The target is an OsmC-like protein from Microbacterium: MTLGTHHYALRTTWTGNRGTGTSGYRDYDRASTVSVEGKPDLLASSDKPFRGDPTRWNPEDMLLAALSECHLLSYLHACVTAGVVVVDYRDEATGTMQEDGRGGGAFTEVTLHPVVTIAEESMRAAAEAAHAQANAWCFIANSVSFPVHHEATILVADPVVHRA

The starting design is a 76-residue minibinder: SKNKKVDYEVIFYKVGGKIKAVRVVFDEDAKPTKEDLKEVAKNVLKLVRKLKKKYKGNEVLERVEKMLEAYLKANQ

Computed backbone of the complex, before any changes:
């Protein structure tokens, strides 16, 4: 009986108080620090259209990052289970957030664009199928209310064989 | 083989001209002994060291070299 319940905690601290608090919409910065014990801090802000610092993480990029990372980890696991050797992986994740005209909004979709390089052509079919398994296993994809799609590419590495 | 060598291949997987992985692949029916694995490790280590000269600064070759050295030290 090892089905686990896992607990997470973090701290977000506003660091953008110029000295007058939220006295006006243009009178404070949106900078913050997100902290988890034992981890590097995340420097965060709102997205640039919302008066944030574009050199910092924004909540929308953080959500995309969580989805992309979760798929990566779930995919590597699915590949091990299926006998697929992955030798390289990258993802170009995209998503759409729609404002509601009342100061709020929501994501309507995210699409992952994994580019996976596998060791051998014979593994291609299993490597393709592993994306569906990864999506089913991914905790973050299971936790959002919008569809998380994937449009994957499978490449095969260039082997250099030395026979002993 | 008369020398009790186990047949195997060492495969270096390149992506964009960089080595990204190394696998040692034995024949399907091979049953390498602990001594076979030590000999394979020694041979792979020599090959990795040669390839480090061609692929300077390659992180995979560095990691594999370190792993093989640790394995051989632990299994003297």
């Amino acid at each position: 009986m090892t089905l686990g319940t896992h607990h997470y905690a973090l701290r977000t601290t506003w660091t953008g108080n110029r000295g007058t608090g939220t006295s006006g919409y243009r009178d404070y910065d949106r900078a913050s620090t997100v902290s988890v014990e034992g981890k590097p801090d995340l420097l965060a802000s709102s997205d640039k259209p919302f008066r944030g610092d574009p050199t910092r993480w924004n909540p929308e990029d953080m959500l995309l990052a969580a989805l992309s990372e979760c798929h990566l980890l779930s995919y590597l696991h699915a590949c091990v289970t299926a006998g697929v050797v992955v030798v390289d992986y990258r993802d170009e994740a995209t998503g759409t957030m729609q404002e509601d005209g009342r100061g709020g909004g929501a994501f309507t979709e995210v699409t992952l664009h994994p580019v996976v390089t596998i060791a051998e052509e014979s593994m291609r079919a299993a490597a393709e199928a592993a994306h569906a398994q990864a999506n089913a296993w991914c905790f973050i994809a299971n936790s959002v209310s919008f569809p998380v799609h994937h449009e994957a590419t499978i490449l095969v590495a260039d082997p250099v064989v030395h026979r002993a | 083989s008369k020398n009790k060598k186990v047949d195997y291949e060492v495969i270096f997987y390149k992506v964009g001209g960089k080595i990204k992985a190394v696998r040692v692949v034995f024949d399907e029916d091979a049953k390498p002994t602990k001594e076979d694995l030590k000999e394979v490790a020694k041979n792979v280590l020599k090959l990795v060291r040669k390839l480090k000269k061609k692929y300077k600064g390659n992180e995979v070759l560095e990691r594999v070299e370190k792993m093989l050295e640790a394995y051989l030290k632990a299994n003297q």

The site centres on the target's C-terminal strand, Asp158 to Ala164, which pairs with the binder's first strand through backbone hydrogen bonds. Beside it lie the target's Val85, Val87, Asp88, Thr117, Ala119, Glu120 and Ala157. All mutations are in the binder, and residue numbers above 76 belong to the target.

Every structure and outcome here comes from computing and comparing modelled interfaces, not from measurement. Each candidate is built on and judged against the reference, the best design so far, which at first is the starting design.

Problem: Consider p.Arg23Thr. On the binder's second strand, Arg23 touches the target's Val85 and forms a salt bridge with Glu120. Does the mutation raise, lower or preserve predicted binding?

Solution: It lowers it, and the reference stands. The complex can no longer be placed with confidence, so the new contacts are unknown. Threonine is short and uncharged, and probably cannot replace the link to Glu120.

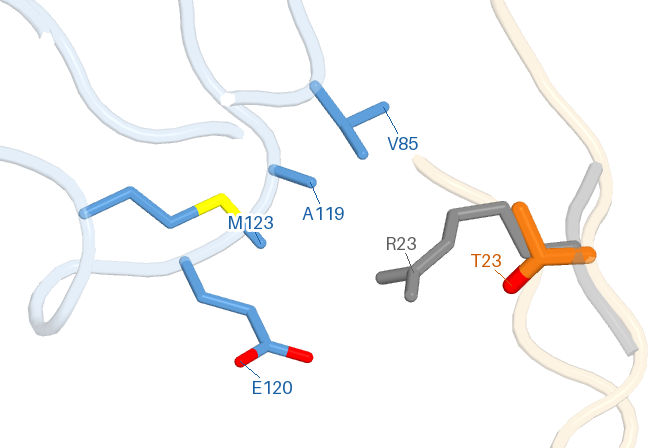
Position 23 in p.Arg23Thr, with the old side chain gray, the new one orange and the target's Val85, Ala119, Glu120 and Met123 blue. These views use one predicted model apiece and draw its polar contacts as dashes; only those that persist from model to model count as bonds in the text.

Problem: Tell me whether p.Lys14Glu with p.Arg23Phe leaves predicted binding better or worse. Lys14, on the first strand, makes a backbone hydrogen bond with the target's Asp158, while Arg23 meets Val85 and Glu120.

Solution: Worse, so neither is kept. Again no reliable arrangement emerges. Both mutations remove a positive charge near a target acid, which may explain the loss, but their shares cannot be separated.

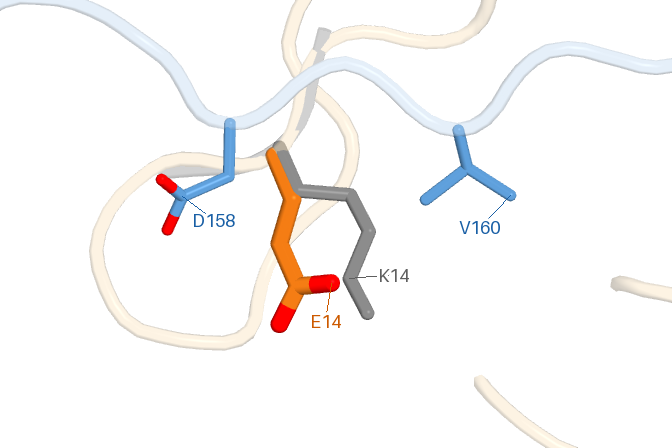
The p.Lys14Glu mutation beside the target's Asp158 and Val160.

Problem: Asn43, on the binder's first helix, has no steady contact with the target. Could you tell me whether p.Asn43Tyr improves predicted affinity?

Solution: Yes, it improves, and this candidate becomes the reference. Tyr43 rests against the target's Ala164, its ring plausibly spanning a gap that asparagine cannot. Elsewhere, the binder's Lys14 gains a salt bridge with Asp158 and contact with Val160, while Asp27 loses its bridge to Arg163.

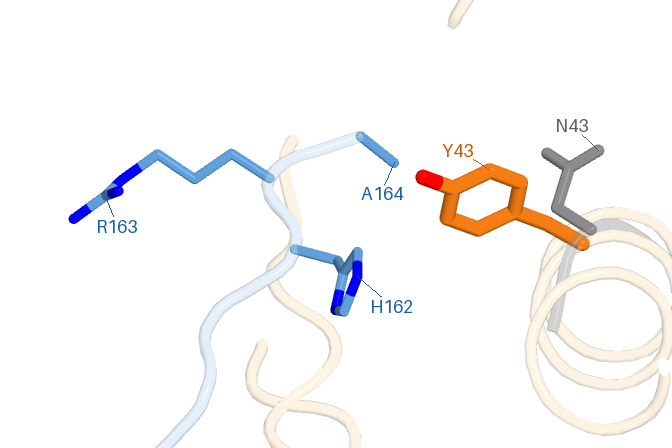
The p.Asn43Tyr mutation near the target's His162, Arg163 and Ala164.

Problem: Consider p.Ile11Val. Ile11, on the first strand, lies against the target's Pro159 and Val161. Is binding predicted to rise, fall or hold?

Solution: It holds about level, and the reference keeps isoleucine. Val11 touches the same residues, so a smaller branched hydrophobe seems sufficient. The binder's Lys14 and Val15 shed some contacts at little apparent cost.

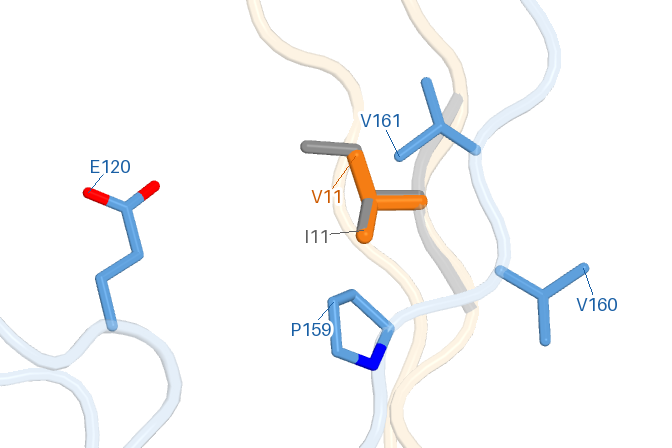
The p.Ile11Val mutation with the target's Glu120, Pro159, Val160 and Val161.

Problem: Val10, on the first strand, meets the target's His162 through a backbone hydrogen bond. Tell me whether p.Val10Phe makes modelled binding better or worse.

Solution: Worse, and it is dropped. The binder's placement becomes uncertain. Valine favors strand geometry, and a bulky ring may disturb the packing that holds this strand in position.

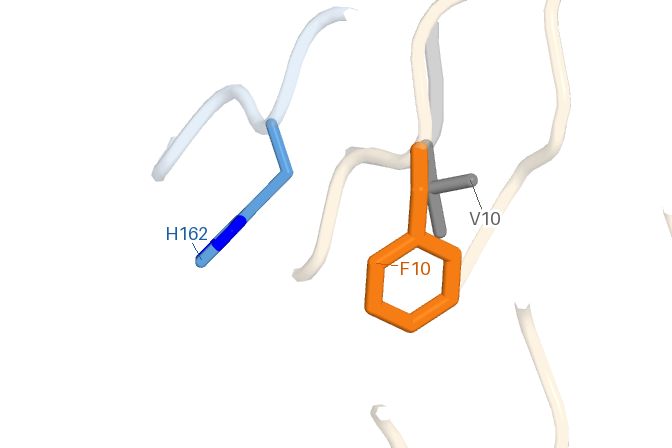
The p.Val10Phe mutation opposite the target's His162.

Problem: Phe12, on the first strand, bonds to the backbone of the target's Val160 and leans on His162. Would you tell me whether p.Phe12Gln improves predicted affinity?

Solution: No, it drops, and phenylalanine stays. Gln12 keeps the backbone bond, touches both residues and adds a hydrogen bond to His162, but the binder's Lys14 loses its salt bridge with Asp158. A polar bond seems a poor exchange for an aromatic face against histidine.

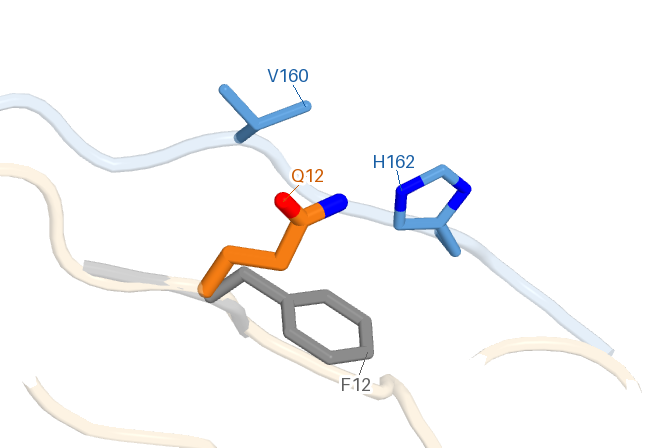
The p.Phe12Gln mutation with the target's Val160 and His162.

Problem: Consider p.Val10Pro, at the residue whose backbone pairs with the target's His162. Does it raise, lower or preserve computed binding?

Solution: It lowers it, and valine remains. No trustworthy complex is predicted. Proline lacks an amide hydrogen and bends strands, so like phenylalanine it may upset the pairing, though by a different route.

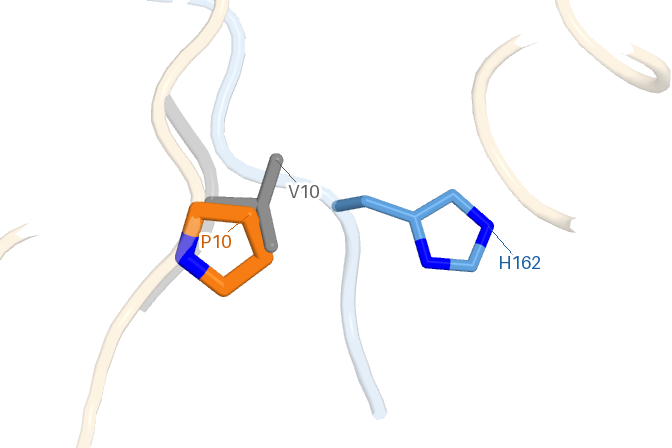
The p.Val10Pro mutation opposite the target's His162.

Problem: Tell me whether p.Phe12Asn is expected to bind better or worse. It replaces the ring against the target's His162, on the residue that pairs with Val160.

Solution: Worse, so the reference is unchanged. Asn12 keeps the backbone bond and hydrogen-bonds to His162 but no longer nestles against it, and the binder's Tyr8 loses its backbone bond to Ala164. As with glutamine, the missing ring is the likely cause.

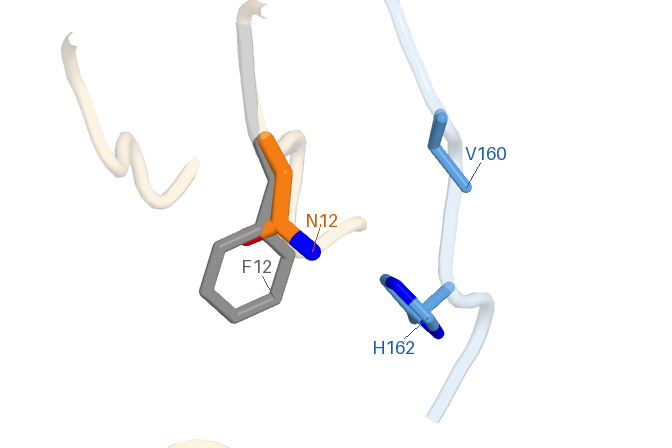
The p.Phe12Asn mutation with the target's Val160 and His162.

Problem: Tyr8, at the start of the first strand, lies against the target's Ala164 and bonds to its backbone. Could you say whether p.Tyr8Asp improves predicted affinity?

Solution: No, it falls, and tyrosine stays. Asp8 loses both interactions and only grazes Arg163, while the binder's Ser1 now touches Ala164. Aspartate is small and a poor strand former, so this end of the pairing probably frays.

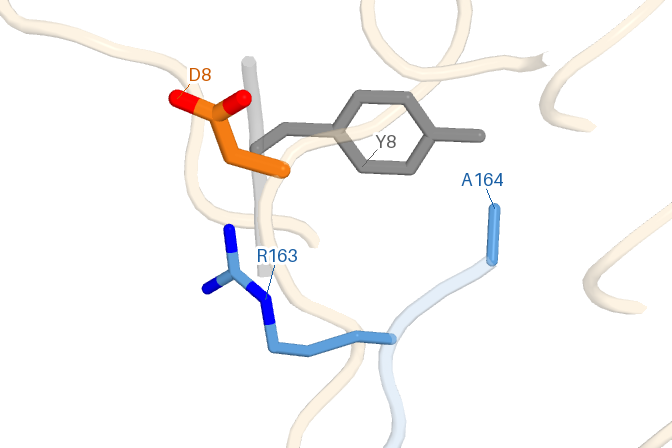
The p.Tyr8Asp mutation near the target's Arg163 and Ala164.

Problem: Consider p.Lys14Arg. Lys14 now touches the target's Asp158 and Val160, holding Asp158 by both backbone bond and salt bridge. Does predicted binding rise, fall or hold?

Solution: It rises, giving a new reference. Arg14 keeps the same contacts, and the binder's Asp7 gains a salt bridge with Arg163. Arginine's broad guanidinium group may engage the carboxylate better, though the contacts alone do not settle this.

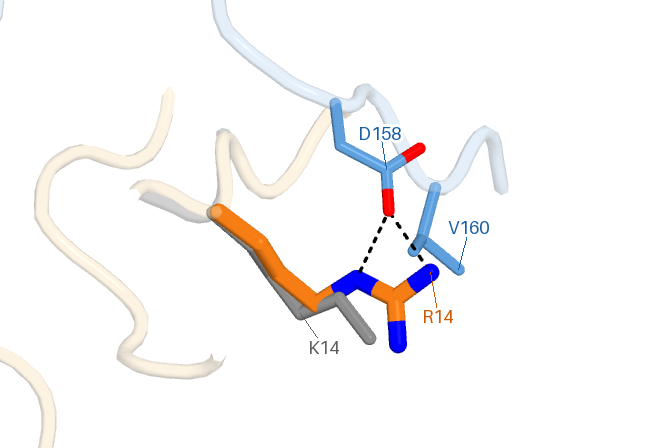
The p.Lys14Arg mutation with the target's Asp158 and Val160.

Problem: Tell me whether p.Ile11Val with p.Leu51Tyr makes modelled binding better or worse. Ile11 touches the target's Pro159 and Val161, while Leu51, on the first helix, has no consistent target partner.

Solution: Better, and both enter the reference. Val11 keeps its contacts, and Tyr51 both lies against His162 and hydrogen-bonds to it, although the bridge from Asp7 to Arg163 goes. Since p.Ile11Val alone was neutral in an earlier reference, the tyrosine probably supplies the gain.

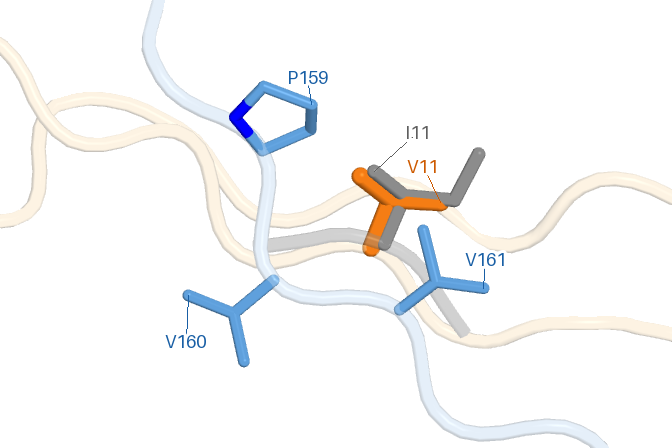
The p.Ile11Val mutation with the target's Pro159, Val160 and Val161.

Problem: Phe12 still pairs with the target's Val160 and sits against His162. I'd be obliged to know whether p.Phe12Arg improves predicted affinity.

Solution: No, it drops sharply, and the mutation is discarded. Arg12 keeps the backbone bond and touches Val160, but leaves His162. So does the binder's Tyr51, while Tyr43 picks up a hydrogen bond to it. The phenyl ring seems to organize the packing around this histidine in a way none of the polar replacements matches.

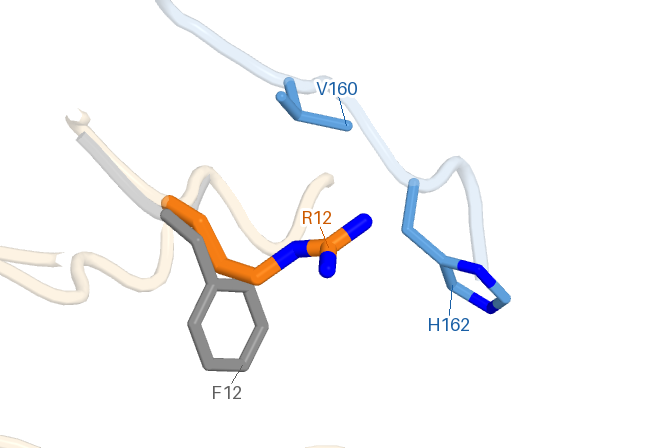
The p.Phe12Arg mutation with the target's Val160 and His162.

Problem: Consider p.Arg14Glu. Arg14 touches the target's Val160 and holds Asp158 by backbone bond and salt bridge. Is binding predicted to be raised, lowered or preserved?

Solution: Greatly lowered, so arginine stays. Glu14 retains only the backbone bond and puts a negative charge close to Asp158. Attraction presumably turns to repulsion, which also fits the earlier double mutant carrying Glu14.

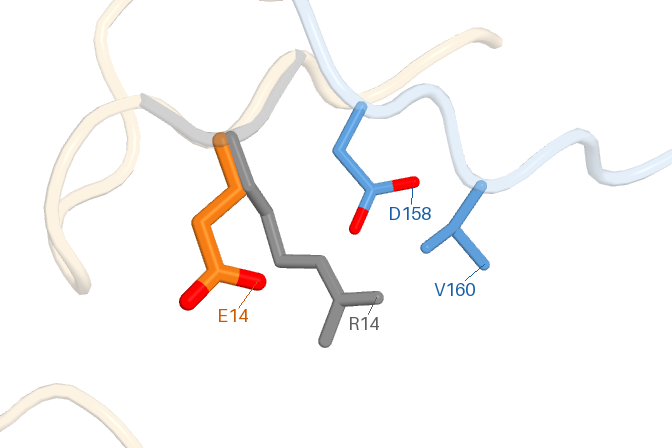
The p.Arg14Glu mutation with the target's Asp158 and Val160.

Problem: Glu9, on the first strand, touches the target's Val161 and Arg163, forming a salt bridge with the latter. Tell me whether p.Glu9Asp leaves computed binding better or worse.

Solution: Better, and this becomes the reference. Asp9 keeps the Val161 contact and the salt bridge but lies less closely along Arg163, and the binder's Asp7 regains its own bridge. The shorter acid may let the two share that arginine.

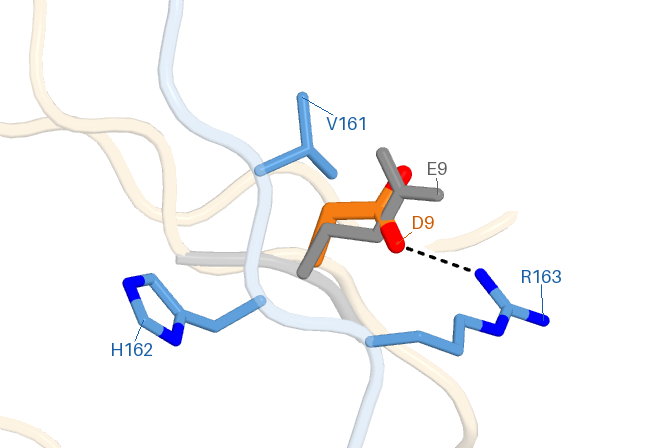
The p.Glu9Asp mutation with the target's Val161, His162 and Arg163.

Problem: Tyr51 rests on the target's His162 and hydrogen-bonds to it. Could you tell me whether p.Tyr51Arg improves predicted affinity?

Solution: No, it drops, and tyrosine is retained. Arg51 still makes the hydrogen bond but loses the close packing, suggesting that the ring matters beyond its hydroxyl.

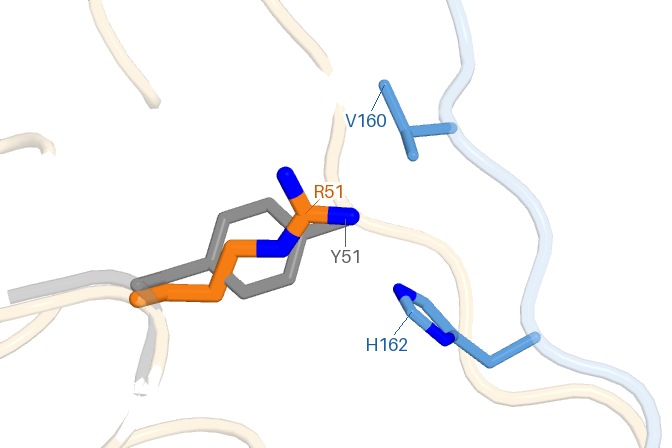
The p.Tyr51Arg mutation near the target's Val160 and His162.

Problem: Consider p.Val15Tyr with p.Tyr43Met. Val15, on the first strand, sits among the target's Asp88, Thr117 and Ala157, and Tyr43 touches Ala164. Does the pair raise, lower or preserve modelled binding?

Solution: It lowers it, and neither is kept. Tyr15 trades Asp88 and Ala157 for Leu155 while keeping Thr117, and Met43 hardly reaches Ala164, which the binder's Lys4 now engages. A poorer fit at either position could be responsible.

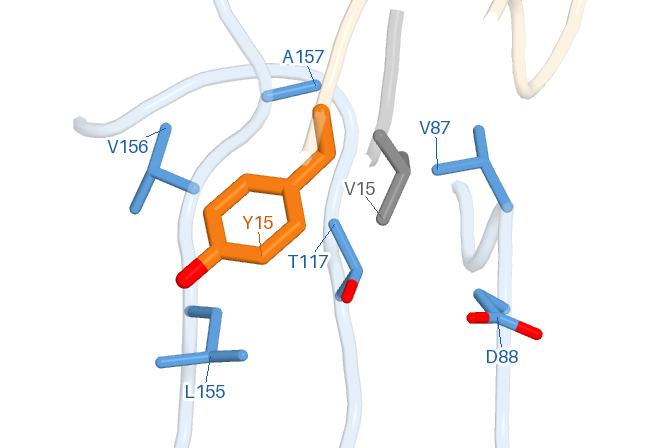
The p.Val15Tyr mutation among the target's Val87, Asp88, Thr117, Leu155, Val156 and Ala157.

Problem: Tell me whether p.Val15Glu with p.Lys20Met makes predicted binding better or worse. Val15 touches the target's Asp88, Thr117 and Ala157, while Lys20, on the second strand, touches Val87 and forms a salt bridge with Asp88.

Solution: Far worse, and the reference stands. Glu15 keeps only Thr117, and Met20 touches Val87 and Asp88 without the bridge. Adding an acid and removing a base near Asp88 is probably unfavorable, though neither mutation is tested alone.

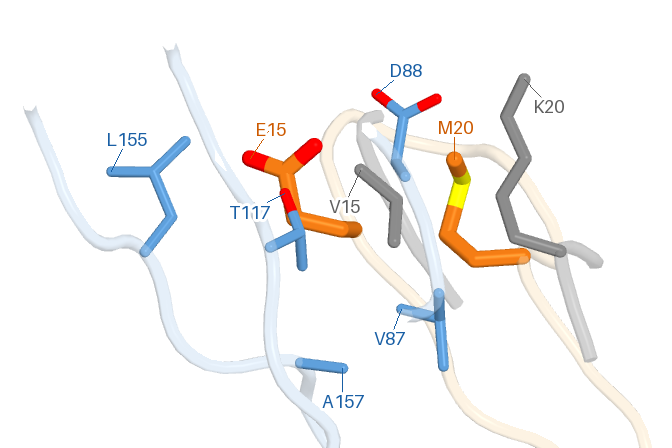
The p.Val15Glu and p.Lys20Met mutations with the target's Val87, Asp88, Thr117, Leu155 and Ala157.

The best design overall carries p.Glu9Asp, p.Ile11Val, p.Lys14Arg, p.Asn43Tyr and p.Leu51Tyr. Its interface is modelled with confidence, and it is predicted to bind far better than the starting design.

Its sequence is: SKNKKVDYDVVFYRVGGKIKAVRVVFDEDAKPTKEDLKEVAKYVLKLVRKYKKKYKGNEVLERVEKMLEAYLKANQ

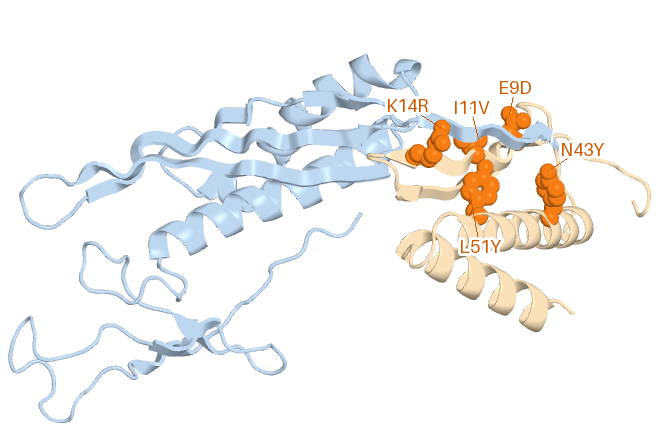
The final complex, with the target pale blue, the binder pale orange and the side chains that differ from the start as orange spheres.

The predictions favor an intact binder strand, with Tyr8, Val10, Phe12 and Arg14 paired to the target's Ala164, His162, Val160 and Asp158. They favor rings around the target's terminus, with Phe12 and Tyr51 against His162 and Tyr8 and Tyr43 against Ala164. Valine or isoleucine serves at binder position 11, and Val15 appears to suit its niche, although it is only varied alongside other mutations.

They also favor opposite charges across the interface: the binder's Arg14 for Asp158, Arg23 for Glu120, probably Lys20 for Asp88, and Asp9, helped by Asp7 and Asp27, for Arg163. They disfavor an acid at binder position 8 or 14, proline or phenylalanine at 10, loss of the arginine at 23, and polar replacements for the rings at 12 and 51, even those that hydrogen-bond to His162.